# Redesigning a minibinder for an Alteromonas HPt domain-containing protein

Target, an HPt domain-containing protein from Alteromonas: MSDDVLANAEPSELSAKPEKEPNQRLNALSDEYWQKDDAIERIMGDKALFTRVCDLYSQNAPEKFKLLEKAVEGQDFTQVQVLSLKLKGMSADIGAVQLQKEFEALWELSKVADWVKVKAQLPSIGDDLNTFLELLEVA

Starting minibinder: MSIKEIIEKIRKILKEDEDDDAFDLFIALVFEHYEKRLEKGEIDSESGEDFFEFLLETAQERKEEIRAALKQ

The predicted pose of the binder on its target:
């Protein structure tokens, strides 16, 4: 009875998994992936409005990334550039700085038609996007 | 440039951009929110001017990036 209560008391200090793996990964992703406070400050500190902006991101970024993948598959140079720039801007708006940098790099590669590198980067960017969307769900 | 002129330039960009992707939605959402607050006197025109100038610069830069990519 007492051990179950302590094991489940988890409040702030006790997780079922050591903090090193899940908390360290989430904390590192937060610092590298999401400069949330900077993004909130850019809209005059309005946290409620920022939540609405993040909802727009979650609703629109996955579909736009899928269109980007199709554009890469079809070697549609113009659409890869346009979609990369749009995803870069969307990521910047909410402080998703790692994704912002990744979409900018993709845009730069598409300008020189380096399709090998563009295709090679898509899986890891997709993984980072999914990880970030999970961060938005628990924030 | 006056805050009125900045606001009208943002409106023009939003009207000319018929693409309703998330980049446009962010600027439109934030602009509409703060334009209403300015009209209600909830933010002063000097600090509002800096903020709307930030929005205008952001919108102009993104419009130019997209336009350049479409010319390629």
């Amino acid at each position: 009875m007492s051990d179950d209560v302590l094991a489940n008391a988890e409040p702030s200090e006790l997780s079922a998994k050591p903090e090193k793996e899940p908390n360290q990964r989430l904390n590192a992703l937060s610092d590298e992936y999401w400069q949330k406070d900077d993004a909130i400050e850019r809209i005059m500190g309005d946290k409620a409005l920022f939540t609405r902006v993040c909802d727009l991101y979650s609703q629109n970024a996955p579909e736009k990334f899928k269109l980007l993948e199709k554009a890469v598959e079809g070697q549609d140079f113009t659409q890869v550039q346009v979609l990369s720039l749009k995803l870069k801007g969307m990521s910047a708006d909410i402080g998703a700085v790692q994704l912002q940098k990744e979409f900018e790099a993709l845009w730069e590669l598409s300008k020189v038609a380096d399709w090998v590198k563009v295709k090679a980067q898509l899986p890891s960017i997709g993984d980072d996007l999914n990880t970030f969307l999970e961060l938005l769900e628990v924030a | 440039m006056s805050i009125k002129e900045i606001i009208e330039k943002i409106r023009k960009i939003l009207k000319e951009d018929e693409d309703d992707d998330a980049f446009d939605l962010f600027i439109a959402l934030v602009f509409e929110h703060y334009e209403k607050r300015l009209e209600k006197g909830e933010i002063d025109s000097e600090s509002g001017e800096d903020f709307f100038e930030f929005l205008l610069e952001t919108a102009q830069e993104r419009k130019e990036e997209i336009r350049a990519a479409l010319k390629q």

All structures and binding outcomes here were computed, and none was measured.

## D19E, F51Y, E65Y, Q72N

Against the starting design, the predicted outcome for this mutant was a loss. Binder E19 gained a salt bridge to target K86, but Y65 gave up the one E65 had made with target K88. Y51 stayed against target M44 while exchanging I43 for R42. The new contacts apparently did not repay the lost ones, and the start remained the current lead.

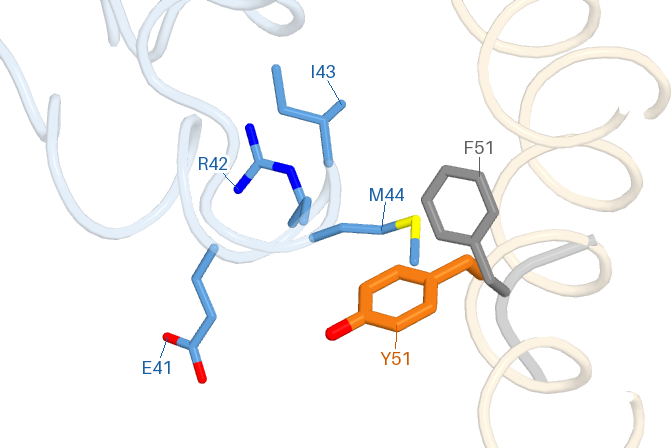
F51Y near target R42, I43 and M44, with the old side chain gray, the new one orange and target residues blue. Each close-up shows one of several predicted models, with close polar atoms joined by dashes; the text goes by what most predictions agree on, which may be fewer bonds.

## D21I, Y34F, R62M, Q72M

When assessed, this mutant underperformed the current lead by a large predicted margin. Binder R62, in helix 3, had formed a hydrogen bond to the target G89 backbone and a salt bridge to D93. Neutral M62 made neither. I21 lost the salt bridge to target K86, and F34 lacked the hydroxyl that had bonded to the target I43 backbone. Removing so many polar links together probably explained the drop.

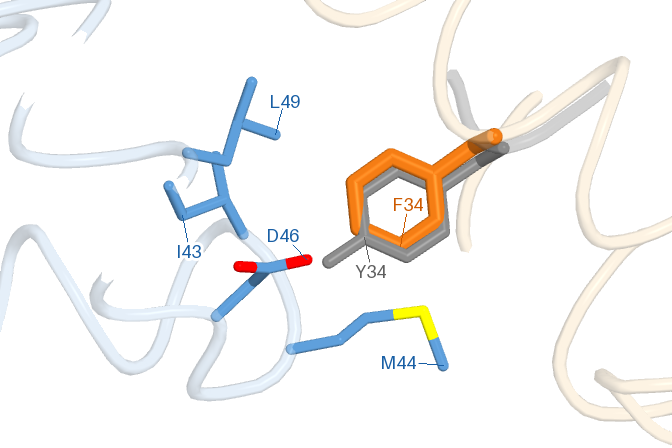
Y34F beside target I43, M44, D46 and L49.

## Y34S, R37M, R62H, E65Y

This variant was predicted to bind far worse, and it could not be placed reliably on the target. Serine at binder position 34 was presumably too small to cover target M44 and L49, while R62H and E65Y removed the charges paired with target D93 and K88. These explanations rested on the old contacts alone.

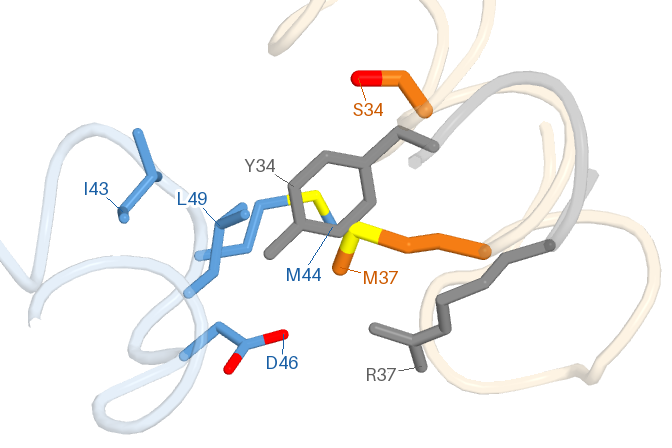
Y34S and R37M laid onto the earlier design's pose, near target I43, M44, D46 and L49.

## F23G, L25E, F26L, Y34M

The computed outcome was a gain, and this mutant became the current lead. In binder helix 2, flexible L26 left target I43, kept V53 and D93, and reached L56, Y57 and M90. E25 exchanged contact with target L56 for a hydrogen bond to N60. M34 still covered target M44 and L49, without tyrosine's hydrogen bond. Nearby, binder H33 gained a hydrogen bond to target R52, and binder R37 a salt bridge to D46. The helix seemed better seated, though no single change could be credited.

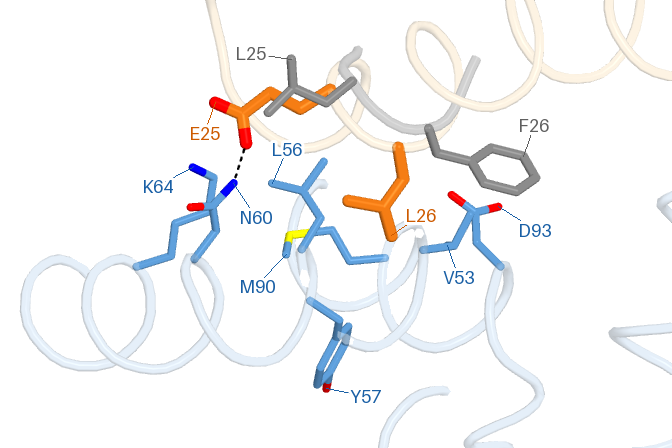
F26L and L25E among target V53, L56, Y57, N60 and M90.

## V30H, M34L, A69V, L70I

In the prediction, this mutant fell far short of the current lead. Binder H30 put a polar ring against target L49 and V53 and lost I43, plausibly a poor match for that oily patch. L34 no longer reached target M44. In helix 3, V69 added contact with target T78 and V82, while I70 only grazed V82.

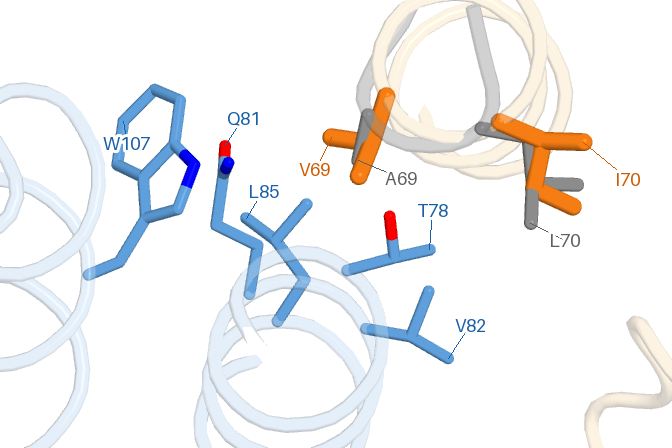
A69V and L70I near target T78, Q81 and V82.

## D20N, E25L, L29K, R62L

This variant was expected to bind much more weakly and had no trustworthy bound arrangement. Binder L29 had rested against target R52, V53 and L56, where lysine would bring positive charge to both an arginine and a hydrophobic surface. Leucines at binder positions 25 and 62 could not reproduce the polar links to target N60, G89 and D93.

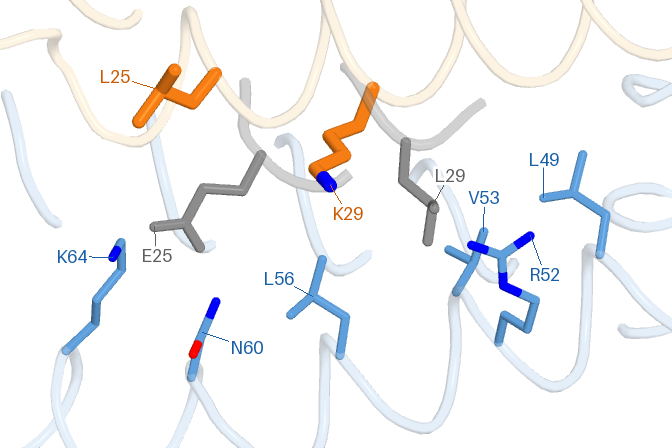
L29K and E25L laid onto the earlier design's pose, near target R52, V53, L56 and N60.

## V30M, F51Y, A69N, Q72L

Relative to the current lead, the modelled result was a loss. Binder M30 kept target I43 and L49 and extended to V53 and D93. Y51 and N69 retained their predecessors' partners, and L72 loosened the contact with target F77. The contacts did not clearly explain the decline.

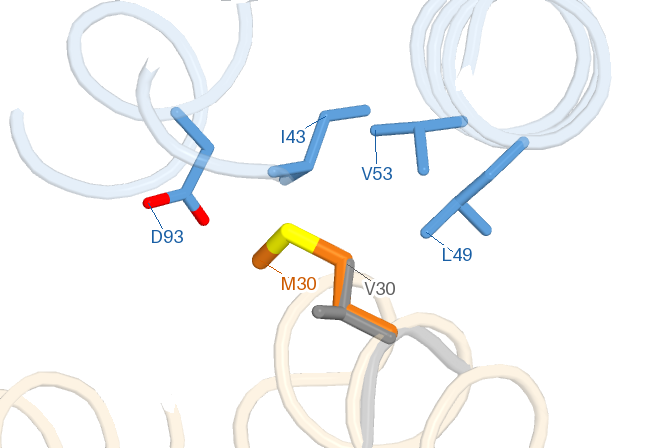
V30M among target I43, L49, V53 and D93.

## L26D, L29E, V30I, R37G

This mutant was computed to underperform the current lead badly, and the binder shifted on the target. Binder D26 lost nearly all of leucine's contacts, E29 kept only target L56, and G37 dropped the salt bridge to target D46. I30 touched only target V53. Carboxylates are costly to strip of water, so placing them on this hydrophobic face, near acidic target D93, probably unseated helix 2.

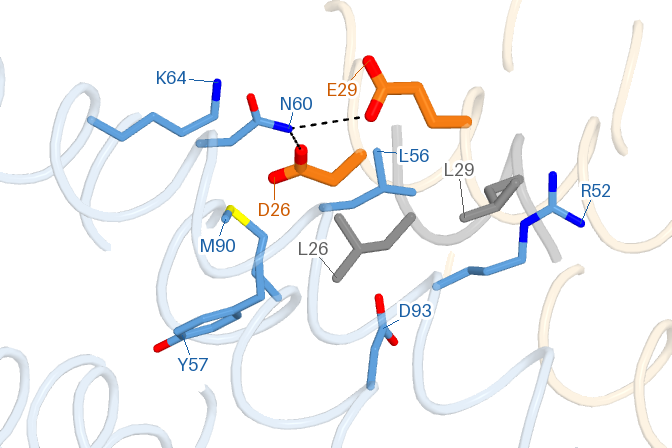
L26D and L29E near target R52, L56, Y57, M90 and D93.

## L26K, I43G, E65Q, I66V

Predicted binding was far worse for this variant, and its position on the target was uncertain. L26K would introduce a charge among target V53, L56 and M90. The binder's own I43, in a loop, lost the side chain that had touched target M44. E65Q neutralized the partner of target K88, and I66V shortened the side chain against target V82 and L85. Any of these could have contributed.

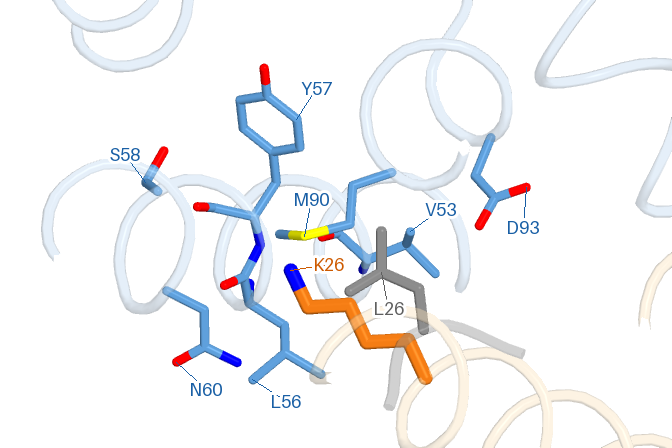
L26K laid onto the earlier design's pose, near target V53, L56, Y57, M90 and D93.

## E25K, S47K, F51W, E65L

The predicted outcome was a wash, so the current lead stayed. Binder K25 and L65 gave up polar links to target N60 and K88 but found nonpolar contact with L56 and W107, respectively. W51 left target I43 and donated a hydrogen bond to the R42 backbone, while K47 remained peripheral. Gains and losses may have cancelled.

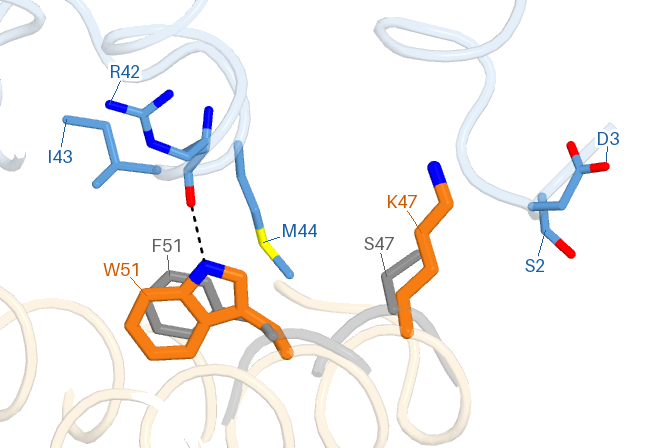
F51W and S47K near target R42, I43 and M44.

## E25Q, R62G, I66L, L70P

On assessment, this mutant trailed the current lead by a wide computed margin. Binder Q25 preserved the hydrogen bond to target N60, pointing suspicion at helix 3. There, G62 lost all of arginine's contacts, L66 kept target V82 but lost L85 and K86, and P70 left V82. Glycine and proline also tend to destabilize helices.

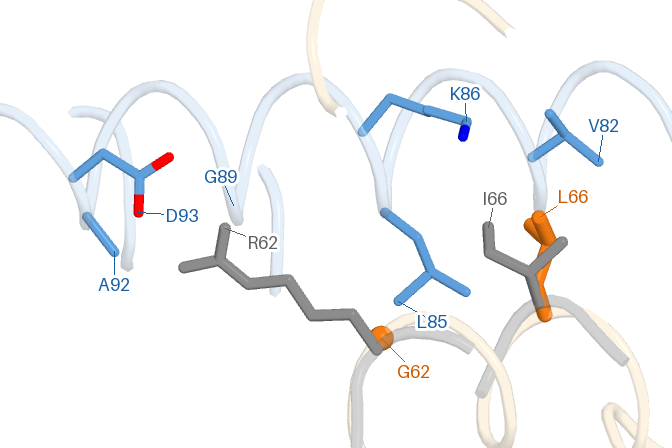
I66L and R62G near target V82, L85, K86, G89 and D93.

## D20E, L26Q, R37K, E65A

This variant was predicted to bind about as well as the current lead, which was retained. Binder Q26 still lay against target V53, L56 and M90, and its neutral amide bonded to D93 and the M90 backbone, perhaps offsetting the cost of burying it. K37 preserved the salt bridge to target D46. Binder E20 lost a backbone hydrogen bond to target K86, and A65 lost the K88 pairing, without evident net cost.

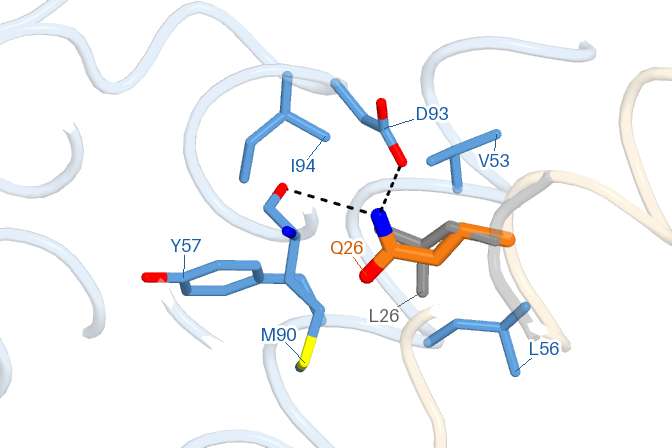
L26Q among target V53, L56, M90 and D93.

## E25R, L26G, L70M, Q72L

Compared with the current lead, the modelled outcome was even, and nothing was carried forward. Binder G26 made only faint contact, R25 lost the hydrogen bond to target N60, and L72 left target F77. M70 kept target V82. The contacts did not explain this tolerance, but it suggested that an unsuitable side chain at position 26 could cost more than none.

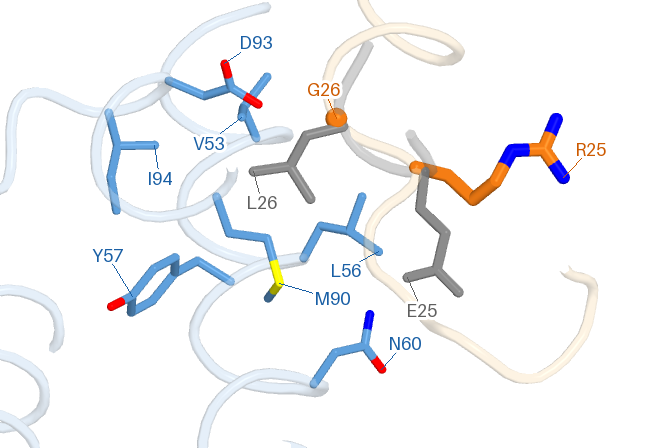
L26G and E25R near target V53, L56, Y57, N60 and M90.

## D20E, A22D, L29M, A69E

This mutant performed like the current lead in the prediction and did not replace it. Binder M29 reproduced leucine's contacts with target R52, V53 and L56, as suited another flexible hydrophobic residue. E69 added a hydrogen bond to target W107, possibly balancing the weaker hold of binder E20 and D22 around target K86.

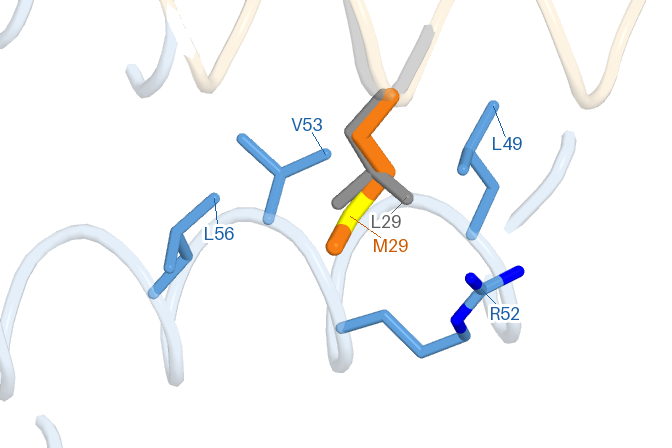
L29M beside target R52, V53 and L56.

## L26I, H33K, F51I, R62T

This variant was expected to bind far worse, and no dependable complex emerged. Binder T62 had neither the reach nor the charge to pair with target D93 as arginine had. H33K put a positive charge where histidine had bonded to target R52, and the isoleucines changed the shapes facing the target's hydrophobic surface. Their separate effects could not be resolved.

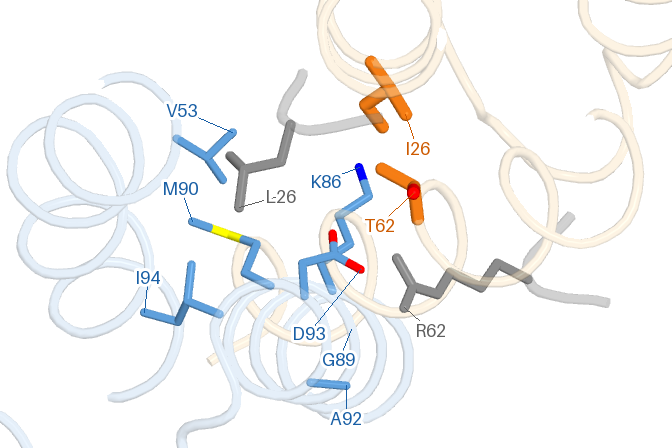
L26I and R62T laid onto the earlier design's pose, near target V53, G89, M90 and D93.

## D21E, E25D, H33L, R62Q

The computed outcome against the current lead was a large loss. Binder L33 touched target L49 and R52 but could not form histidine's hydrogen bonds to D46 and R52. Q62 only brushed target G89, and E21 lost a backbone hydrogen bond to target K86. D25 still bonded to target N60, leaving positions 33 and 62 as the likelier causes.

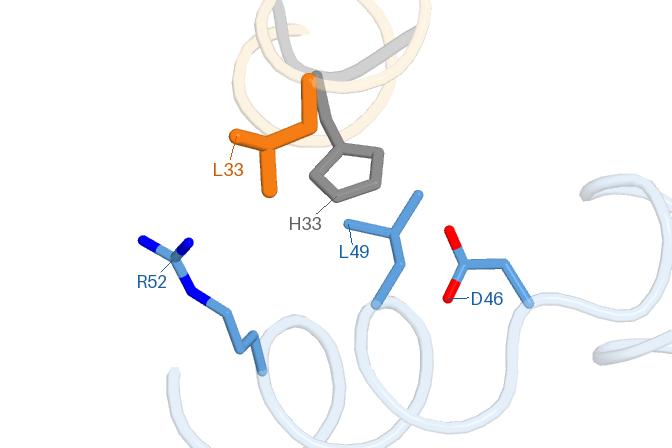
H33L beside target D46, L49 and R52.

## D21G, A22I, V30I, A69V

This mutant was predicted to outperform the current lead and took its place. Binder I30 kept target I43 and L49 and added V53, while V69 added target T78 alongside Q81. In the loop before helix 2, G21 lost its contact, but the backbones of I22 and G23 now bonded to target K86. Modest hydrophobic growth and a rearranged loop plausibly helped together. V30I and A69V had each appeared in a much poorer mutant, so neither guaranteed a gain.

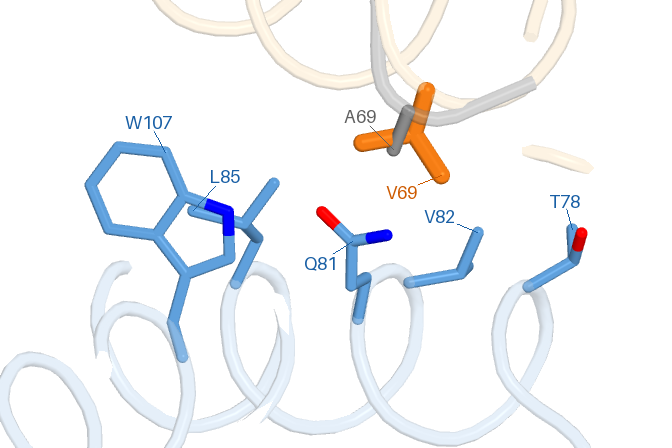
A69V near target T78, Q81 and V82.

## E25L, S47L, R62Y, I66W

This variant was predicted to bind far worse than the current lead. Binder Y62 made a hydrogen bond to target D93 but lost arginine's salt bridge and its bond to the G89 backbone. L25 lost the salt bridge that E25 had by then formed with target K64, and the loop's bonds to K86 disappeared. W66 gained no partners despite its bulk, and L47 stayed marginal. The lost polar links probably dominated.

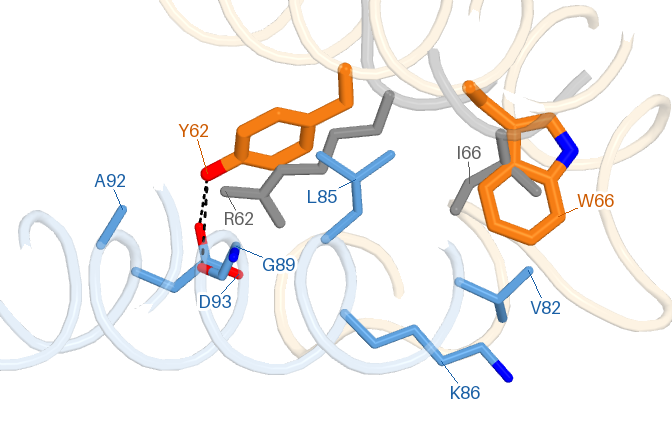
R62Y and I66W near target V82, L85, G89 and D93.

## The final design

The best design carried F23G, L25E, F26L and Y34M, followed by D21G, A22I, V30I and A69V. It was predicted to bind better than the start, with a confidently modelled interface, although binder D24 sat close to the like charge of target D93.

Final sequence: MSIKEIIEKIRKILKEDEDDGIGDELIALIFEHMEKRLEKGEIDSESGEDFFEFLLETAQERKEEIRAVLKQ

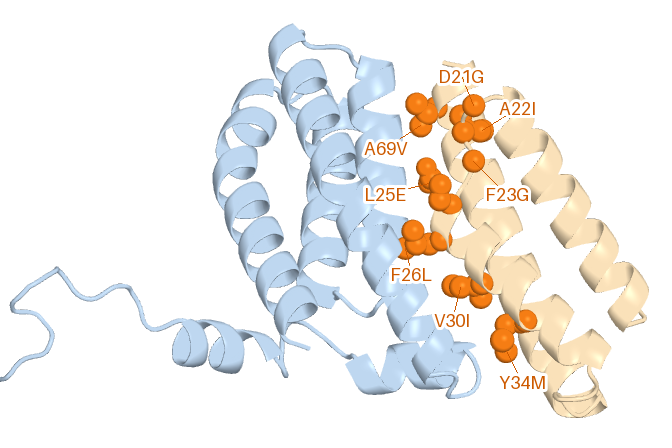
The final complex, with the target pale blue, the binder pale orange and side chains differing from the start as orange spheres.

## What this target wants from a binder

The predictions favored arginine at binder position 62, linking target D93 and the G89 backbone. Every mutant that replaced it fared far worse, although each carried other changes too.

Along helix 2, they favored medium-sized hydrophobic residues against target I43, M44, L49, V53, L56 and M90: leucine at 26, leucine or methionine at 29, isoleucine at 30 and methionine at 34. Position 26 also tolerated glutamine or glycine. At the polar rim, they favored histidine at 33 for target D46 and R52, a positive residue at 37 for D46, and loop backbone bonds to K86.

In helix 3, the preferred designs kept F51 against target I43 and M44 and I66 against V82 and L85, with V69 reaching T78. Binder positions 25 and 65 were more forgiving. The predictions argued chiefly against replacing R62, putting charges at 26 or 29, and giving up the hydrogen bonds of H33.